A nanobody against a clostridial protoporphyrinogen oxidase

A methionine with a long, greasy side chain sits in a loop beside a lysine and just ahead of a pair of helical glutamates. This mix of oil and charge marks our site on the target, the menaquinone-dependent protoporphyrinogen IX oxidase of Clostridia. Every structure and binding outcome described here is computed, not measured.

Target sequence: MKRVVVYNSKTGFSEKYGKWIAEELACKAVSYKEITQQRLKENDVIIYGAGIMAGKISGWEKVKKMPELNGKKLILYAVGGMPMKAEEAILTVKDNNLTKEEQKEIPFFYLEGGINFEKMGFIPRIMLKTMYKVMKKKKEKTQQDMEMISLFEKSSDNSSKENIKPLIICAKQI

Starting nanobody: DVQLQASGGGSVQAGGSLRLSCVASQNISYAQFVGWYRQVPGSQRERVALIAGSAIDYAGSVEGRFTISRDNAKNSIYLQMNNLKPEDSAVYYCRALLSGDYWGQGTQVTVSS

Numbering runs sequentially along each chain, without an antibody scheme. At the start, the binder's CDR1 loop lies against the target's F109, Y110 and the helix carrying P166, I169 and C170. CDR2 meets target M84, K85 and N163, CDR3 reaches target E88, L91 and K94, and framework residues Y37 and R47 engage target E87.

All substitutions are in the binder. Each candidate is compared with the parent, the best design so far, and its substitutions carry forward only if it comes out ahead.

Q: What happens with A31P in CDR1 and L97M in CDR3?

A: The candidate comes out far behind in the prediction. In the parent, A31 grazes target P166 and L97 rests on target L91. The candidate cannot be placed reliably, so its contacts are unknown. Proline restricts the backbone and may distort CDR1, but the methionine could also contribute.

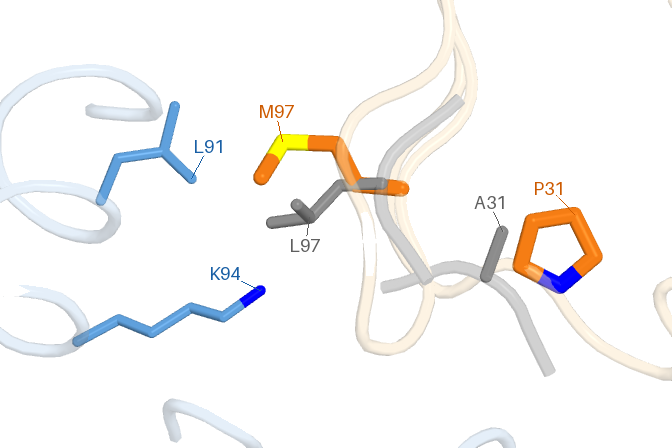
L97M and A31P overlaid on the parent's pose near target L91 and K94, with old side chains gray, new ones orange and target residues blue. Each close-up shows one of several predicted models, with close polar atoms joined by dashes; a bond that most other predictions lack is treated as absent in the text.

Q: How do G53T and S54Q in CDR2 fare?

A: Predicted affinity increases, and this becomes the parent. G53 only brushed target M84 and N163, whereas threonine sits against target P166. Position 54 trades hydrogen bonds to target N163 for contact with E162. Binder F33 also gains target I90, and binder L50 gains E87. The added packing plausibly outweighs the lost hydrogen bonds.

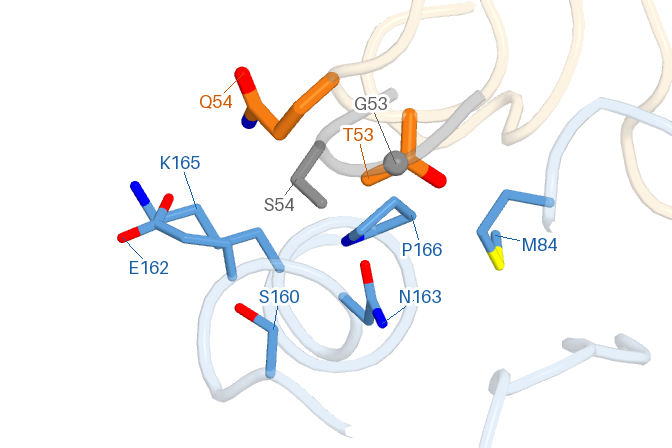
G53T and S54Q with target M84, E162, N163 and P166.

Q: What about Y30L in CDR1 with R95K in CDR3?

A: The pair is predicted to weaken binding. Y30 spans target F109, P166, I169 and C170, while the smaller leucine keeps only I169 and C170. Position 95 moves its salt bridge from target E88 to E87, and binder N27 loses its hydrogen bond to target Q173. Thinner coverage of the hydrophobic patch is one likely cost.

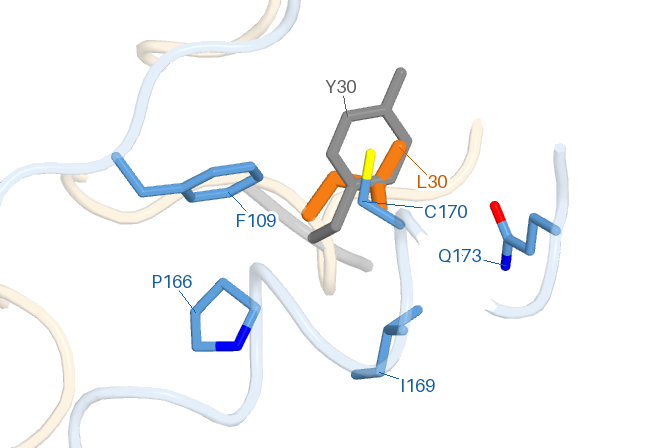
Y30L with target F109, P166, I169 and C170.

Q: What follows from Y30R and F33Q, both in CDR1?

A: They are predicted to be severely damaging, and no dependable complex emerges. The parent's Y30 covers the patch around target P166, and its F33 lies on target E87 and I90. Replacing both rings with flexible polar side chains probably suits these largely nonpolar contacts poorly.

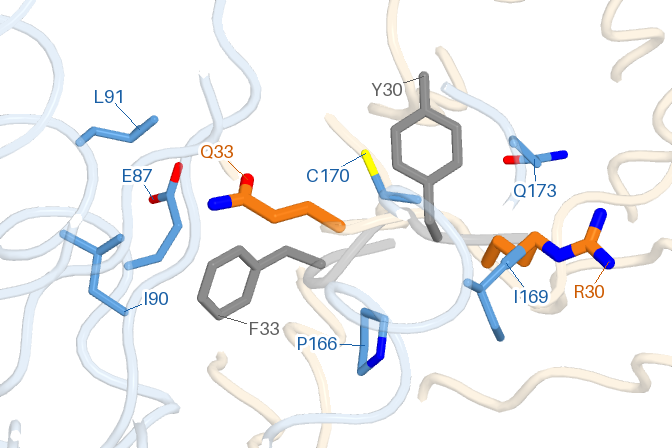
Y30R and F33Q with target E87, I90, P166 and I169.

Q: And Q32V in CDR1 with R95H in CDR3?

A: Predicted affinity decreases sharply, leaving the binding position uncertain. Q32 touches target F109 and P166 and hydrogen-bonds to the backbone of Y110, a bond valine's side chain cannot make. Histidine is shorter than arginine and mostly neutral, so it seems an unlikely replacement in the salt bridge to target E88.

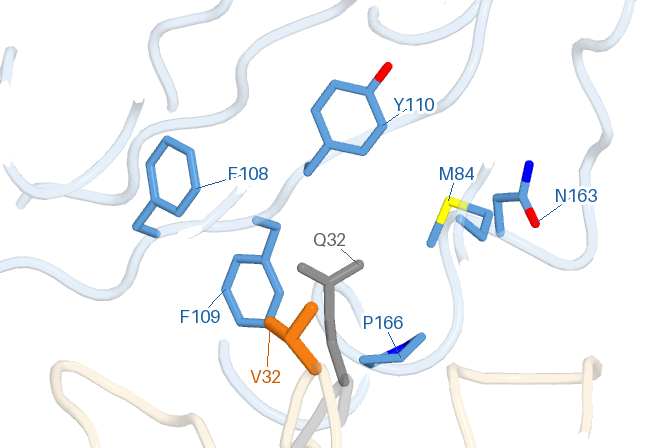
Q32V overlaid on the parent's pose near target F109, Y110 and P166.

Q: What do F33Y in CDR1 and S99N in CDR3 do?

A: They are predicted to strengthen binding, and both pass into the new parent. Tyrosine keeps phenylalanine's contacts with target E87 and I90, adds packing against M84, and hydrogen-bonds to the M84 backbone. N99 loses serine's backbone hydrogen bond to target K94 and only skims the surface. Binder R95 now pairs with target E87 as well as E88. The tyrosine hydroxyl is an appealing explanation, though it is not tested alone.

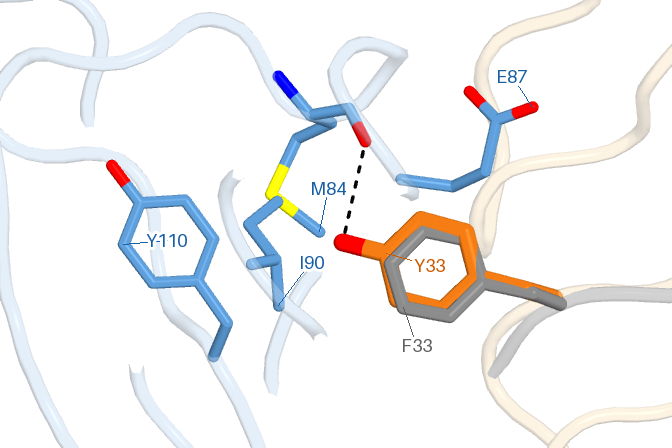
F33Y with target M84, E87 and I90.

Q: How does Q54Y in CDR2 combine with L97P in CDR3?

A: The prediction puts this candidate far behind, without a trustworthy arrangement of the chains. The parent's Q54 leans on target E162, and its L97 now only grazes target E87 and L91. A bulky ring might fit badly at 54, or proline might bend CDR3 out of shape.

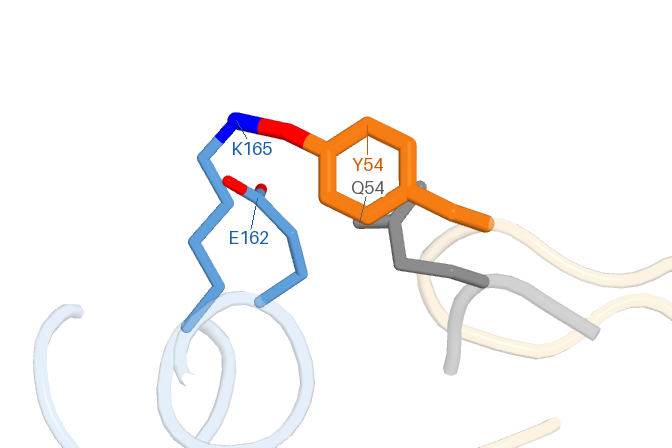
Q54Y with target E162 and K165.

Q: What if Y33F in CDR1 accompanies L97F in CDR3?

A: Predicted affinity decreases. Without its hydroxyl, ring 33 loses the hydrogen bond to target M84 and lies on E87 and L91, leaving M84 and I90. F97 makes fuller contact than leucine, against target L91 and K94. However, hydrogen bonds from binder S29 to target Q173 and from the binder's L98 backbone to target K94 disappear. The extra hydrophobic contact apparently fails to compensate.

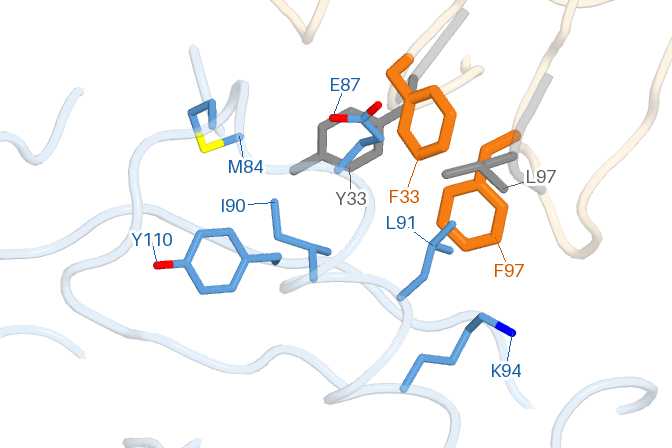
Y33F and L97F with target M84, E87, I90, L91 and K94.

Q: How about L97I and L98I, side by side in CDR3?

A: Both are predicted to be tolerated, with essentially no change, so the parent stays. I97 sits more firmly against target E87 and L91 than leucine does. I98 preserves the hydrogen bond to target K94, which makes sense because that bond uses the binder's backbone.

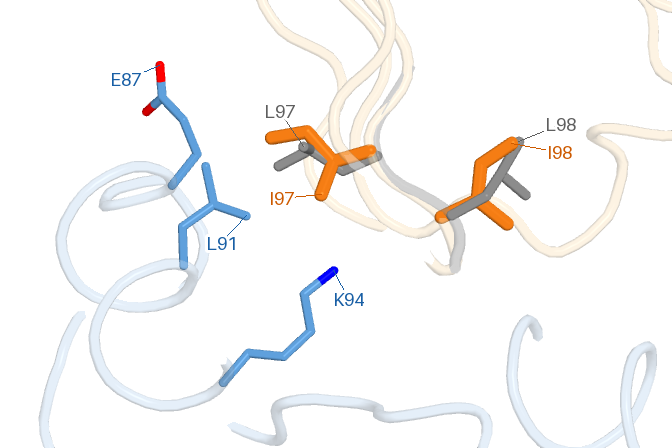
L97I and L98I with target E87, L91 and K94.

Q: What comes of Y30R in CDR1 with D101E in CDR3?

A: Binding is predicted to weaken greatly, and the docking is unreliable. D101 only brushes target L91, and glutamate keeps its charge. Suspicion falls more on arginine, which replaces the ring covering target F109, P166, I169 and C170 with a charged group.

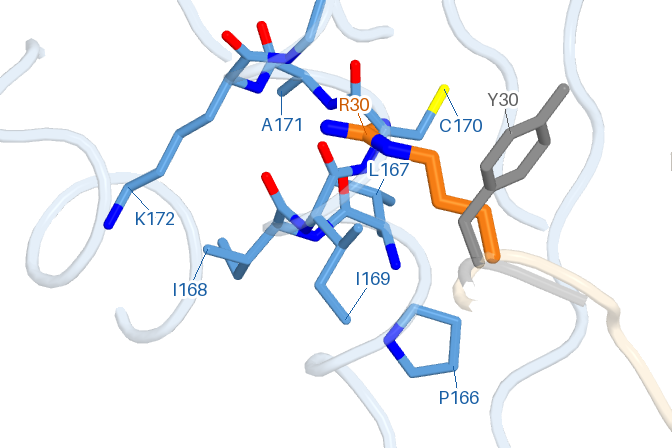
Y30R overlaid on the parent's pose near target P166, I169, C170 and Q173.

Q: What is the effect of Y30S in CDR1 and Q54G in CDR2?

A: Predicted affinity drops steeply, and the chains find no convincing fit. Serine keeps a hydroxyl but lacks the ring that covers the patch around target P166. Glycine removes the side chain touching target E162. Either loss of surface could matter.

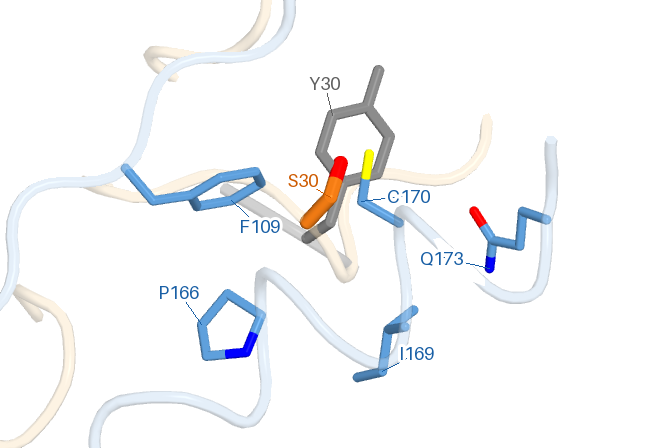
Y30S with target F109, P166, I169 and C170.

Q: Where do S29F and Y33F, both in CDR1, lead?

A: This candidate finishes far behind in the prediction. Position 29 exchanges its hydrogen bond to target Q173 for contact with I169. F33 keeps only target E87, losing M84 and I90. Binder N27 also lets go of target Q173, binder Y30 of F109, and binder Q32 of P166, suggesting that the whole loop sits less snugly.

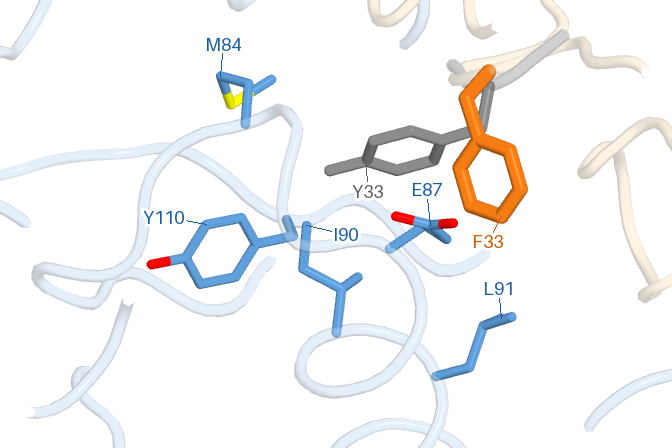
Y33F with target M84, E87 and I90.

Q: What about Y30F in CDR1 with L50I in CDR2?

A: These conservative substitutions are predicted to be damaging. F30 retains target P166, I169 and C170 but misses F109. I50 keeps target K85 but loses E87, and binder R95 loses its salt bridge to E87 too. Both the tyrosine's extra reach and the leucine's shape may count.

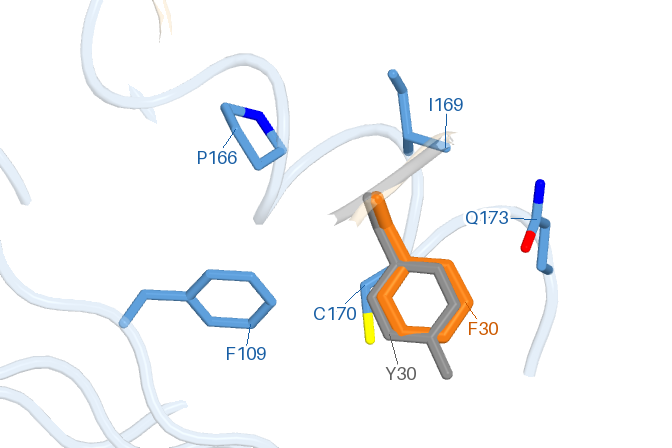
Y30F with target F109, P166, I169 and C170.

Q: How do Y33L in CDR1 and G100N in CDR3 perform?

A: They are predicted to weaken binding drastically, with no clear binding position. Leucine has neither the flat ring that lies on target M84, E87 and I90 nor the hydroxyl that bonds to the M84 backbone. G100 scarcely meets target K94, but its flexibility may help shape CDR3.

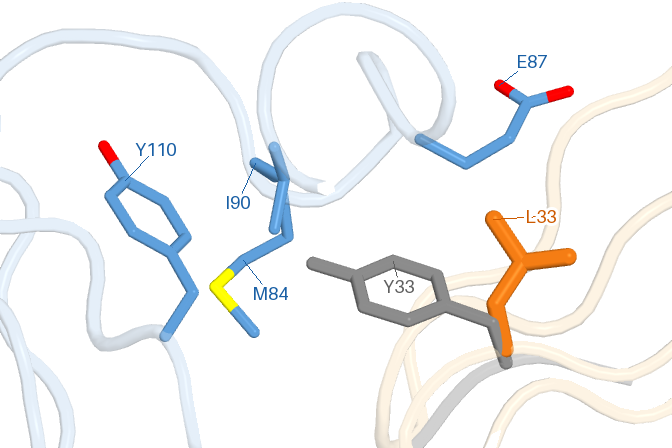
Y33L overlaid on the parent's pose near target M84, E87 and I90.

Q: What happens with T53P in CDR2 and L97Y in CDR3?

A: Predicted affinity decreases by a wide margin. T53 lies against target N163 and P166, whereas proline contacts M84. Y97 turns a glancing touch into packing on target L91, K94 and F108. Binder Q54 gains a hydrogen bond to target S160, while binder L98 loses its bond to K94. With gains as well as losses, the contacts do not explain so large a fall.

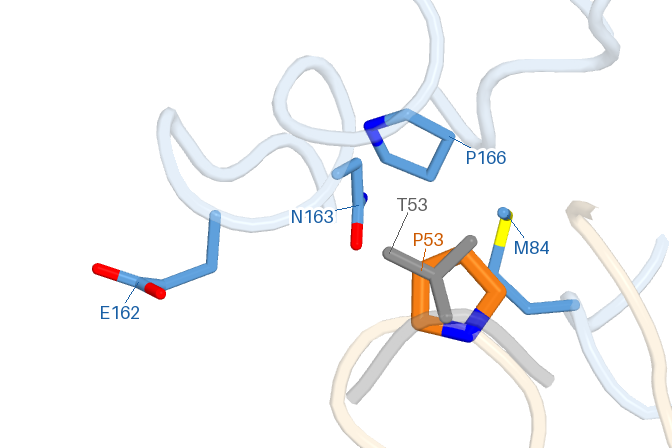
T53P with target M84, N163 and P166.

Q: And Y33F in CDR1 with A52G in CDR2?

A: The prediction places them well behind the parent. F33 again keeps only target E87, and glycine lacks the methyl group that A52 presses against target M84, so both loosen their hold on the methionine. Binder T53 gains a hydrogen bond to target N163, but binder N27 and S29 lose theirs to Q173, and binder Q54 leaves E162.

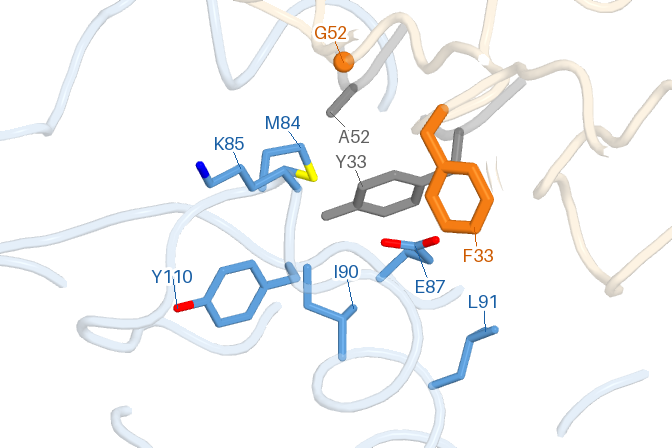
Y33F and A52G with target M84, K85, E87 and I90.

Q: What results from T53R in CDR2 and R95S in CDR3?

A: The combination is predicted to be highly damaging. R53 hydrogen-bonds to target N163 and touches M84, but gives up P166. Short, neutral serine loses arginine's salt bridges to target E87 and E88 and finds no lasting partner. Some packing appears elsewhere, while binder R47 and L50 lose target K85. Losing the positive charge beside the glutamates is a plausible cause.

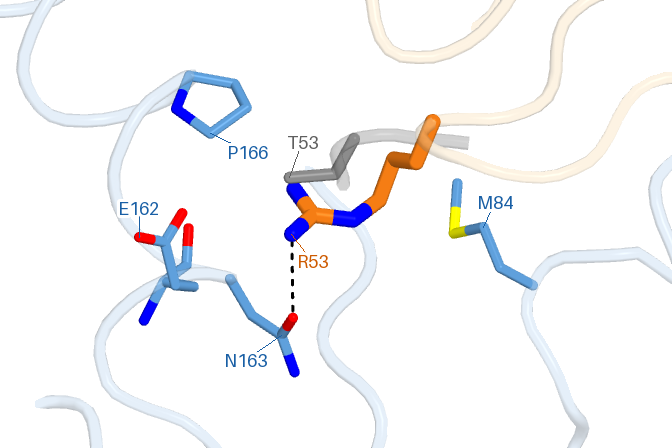
T53R with target M84, N163 and P166.

Q: How do T53A in CDR2 and R95K in CDR3 compare with the parent?

A: They come out far behind in the prediction. Alanine keeps target P166 but loses N163. Lysine pairs with target E87 alone, where arginine's broader charged group also reaches E88. Binder Y30 slips off target F109 and P166, and binder Y33 loses its packing on M84. Preserving the charge at 95 does not appear sufficient in this combination.

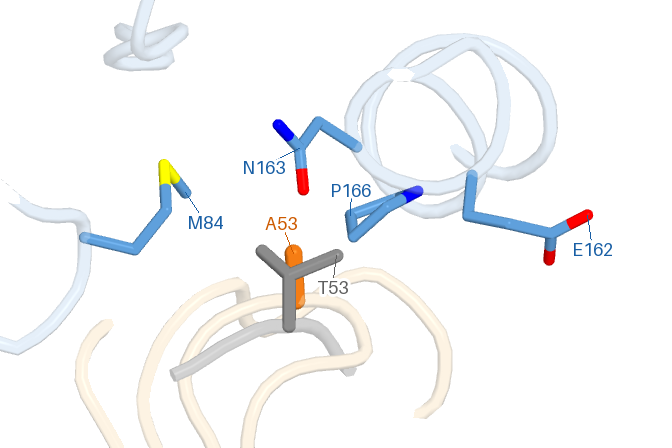
T53A with target M84, N163 and P166.

The best design overall carries F33Y, G53T, S54Q and S99N. It comes out far ahead of the start in the prediction, with moderate confidence in the modelled interface.

Final nanobody: DVQLQASGGGSVQAGGSLRLSCVASQNISYAQYVGWYRQVPGSQRERVALIATQAIDYAGSVEGRFTISRDNAKNSIYLQMNNLKPEDSAVYYCRALLNGDYWGQGTQVTVSS

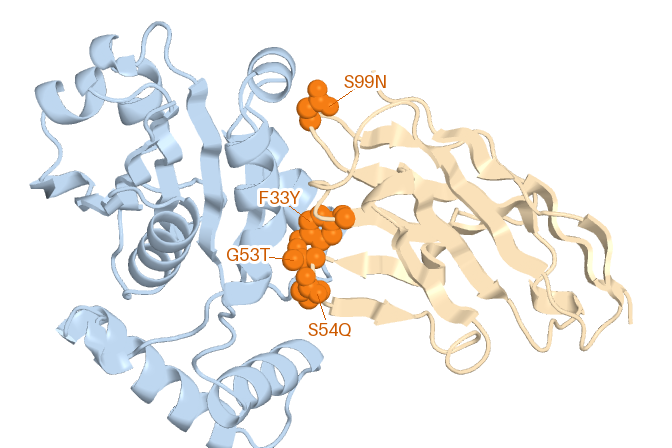
The final complex, target pale blue and binder pale orange, with side chains that differ from the start as orange spheres.

What does this target want? Because substitutions come in pairs, preferences at single positions are inferences. The predictions favor tyrosine at binder position 30, spanning target F109, P166, I169 and C170, and at binder position 33, where the ring covers target M84, E87 and I90 and the hydroxyl reaches the M84 backbone. They favor arginine at 95 facing target E87 and E88, compact threonine at 53 against target N163 and P166, and glutamine at 54 beside target E162.

Around these, the favored design keeps polar binder residues with matching target partners: N27 and S29 with Q173, Q32 with the Y110 backbone, Y37 and R47 with E87, and D57 with K85. Binder L50 and A52 supply nonpolar contact with the target's methionine loop, and positions 97 and 98 accept leucine or isoleucine. The predictions argue against replacing either tyrosine, even with phenylalanine, shortening or neutralizing R95, and putting proline at 31, 53 or 97. Aromatic rings at 29 or 97 add local contact, but appear only in candidates predicted to bind more weakly.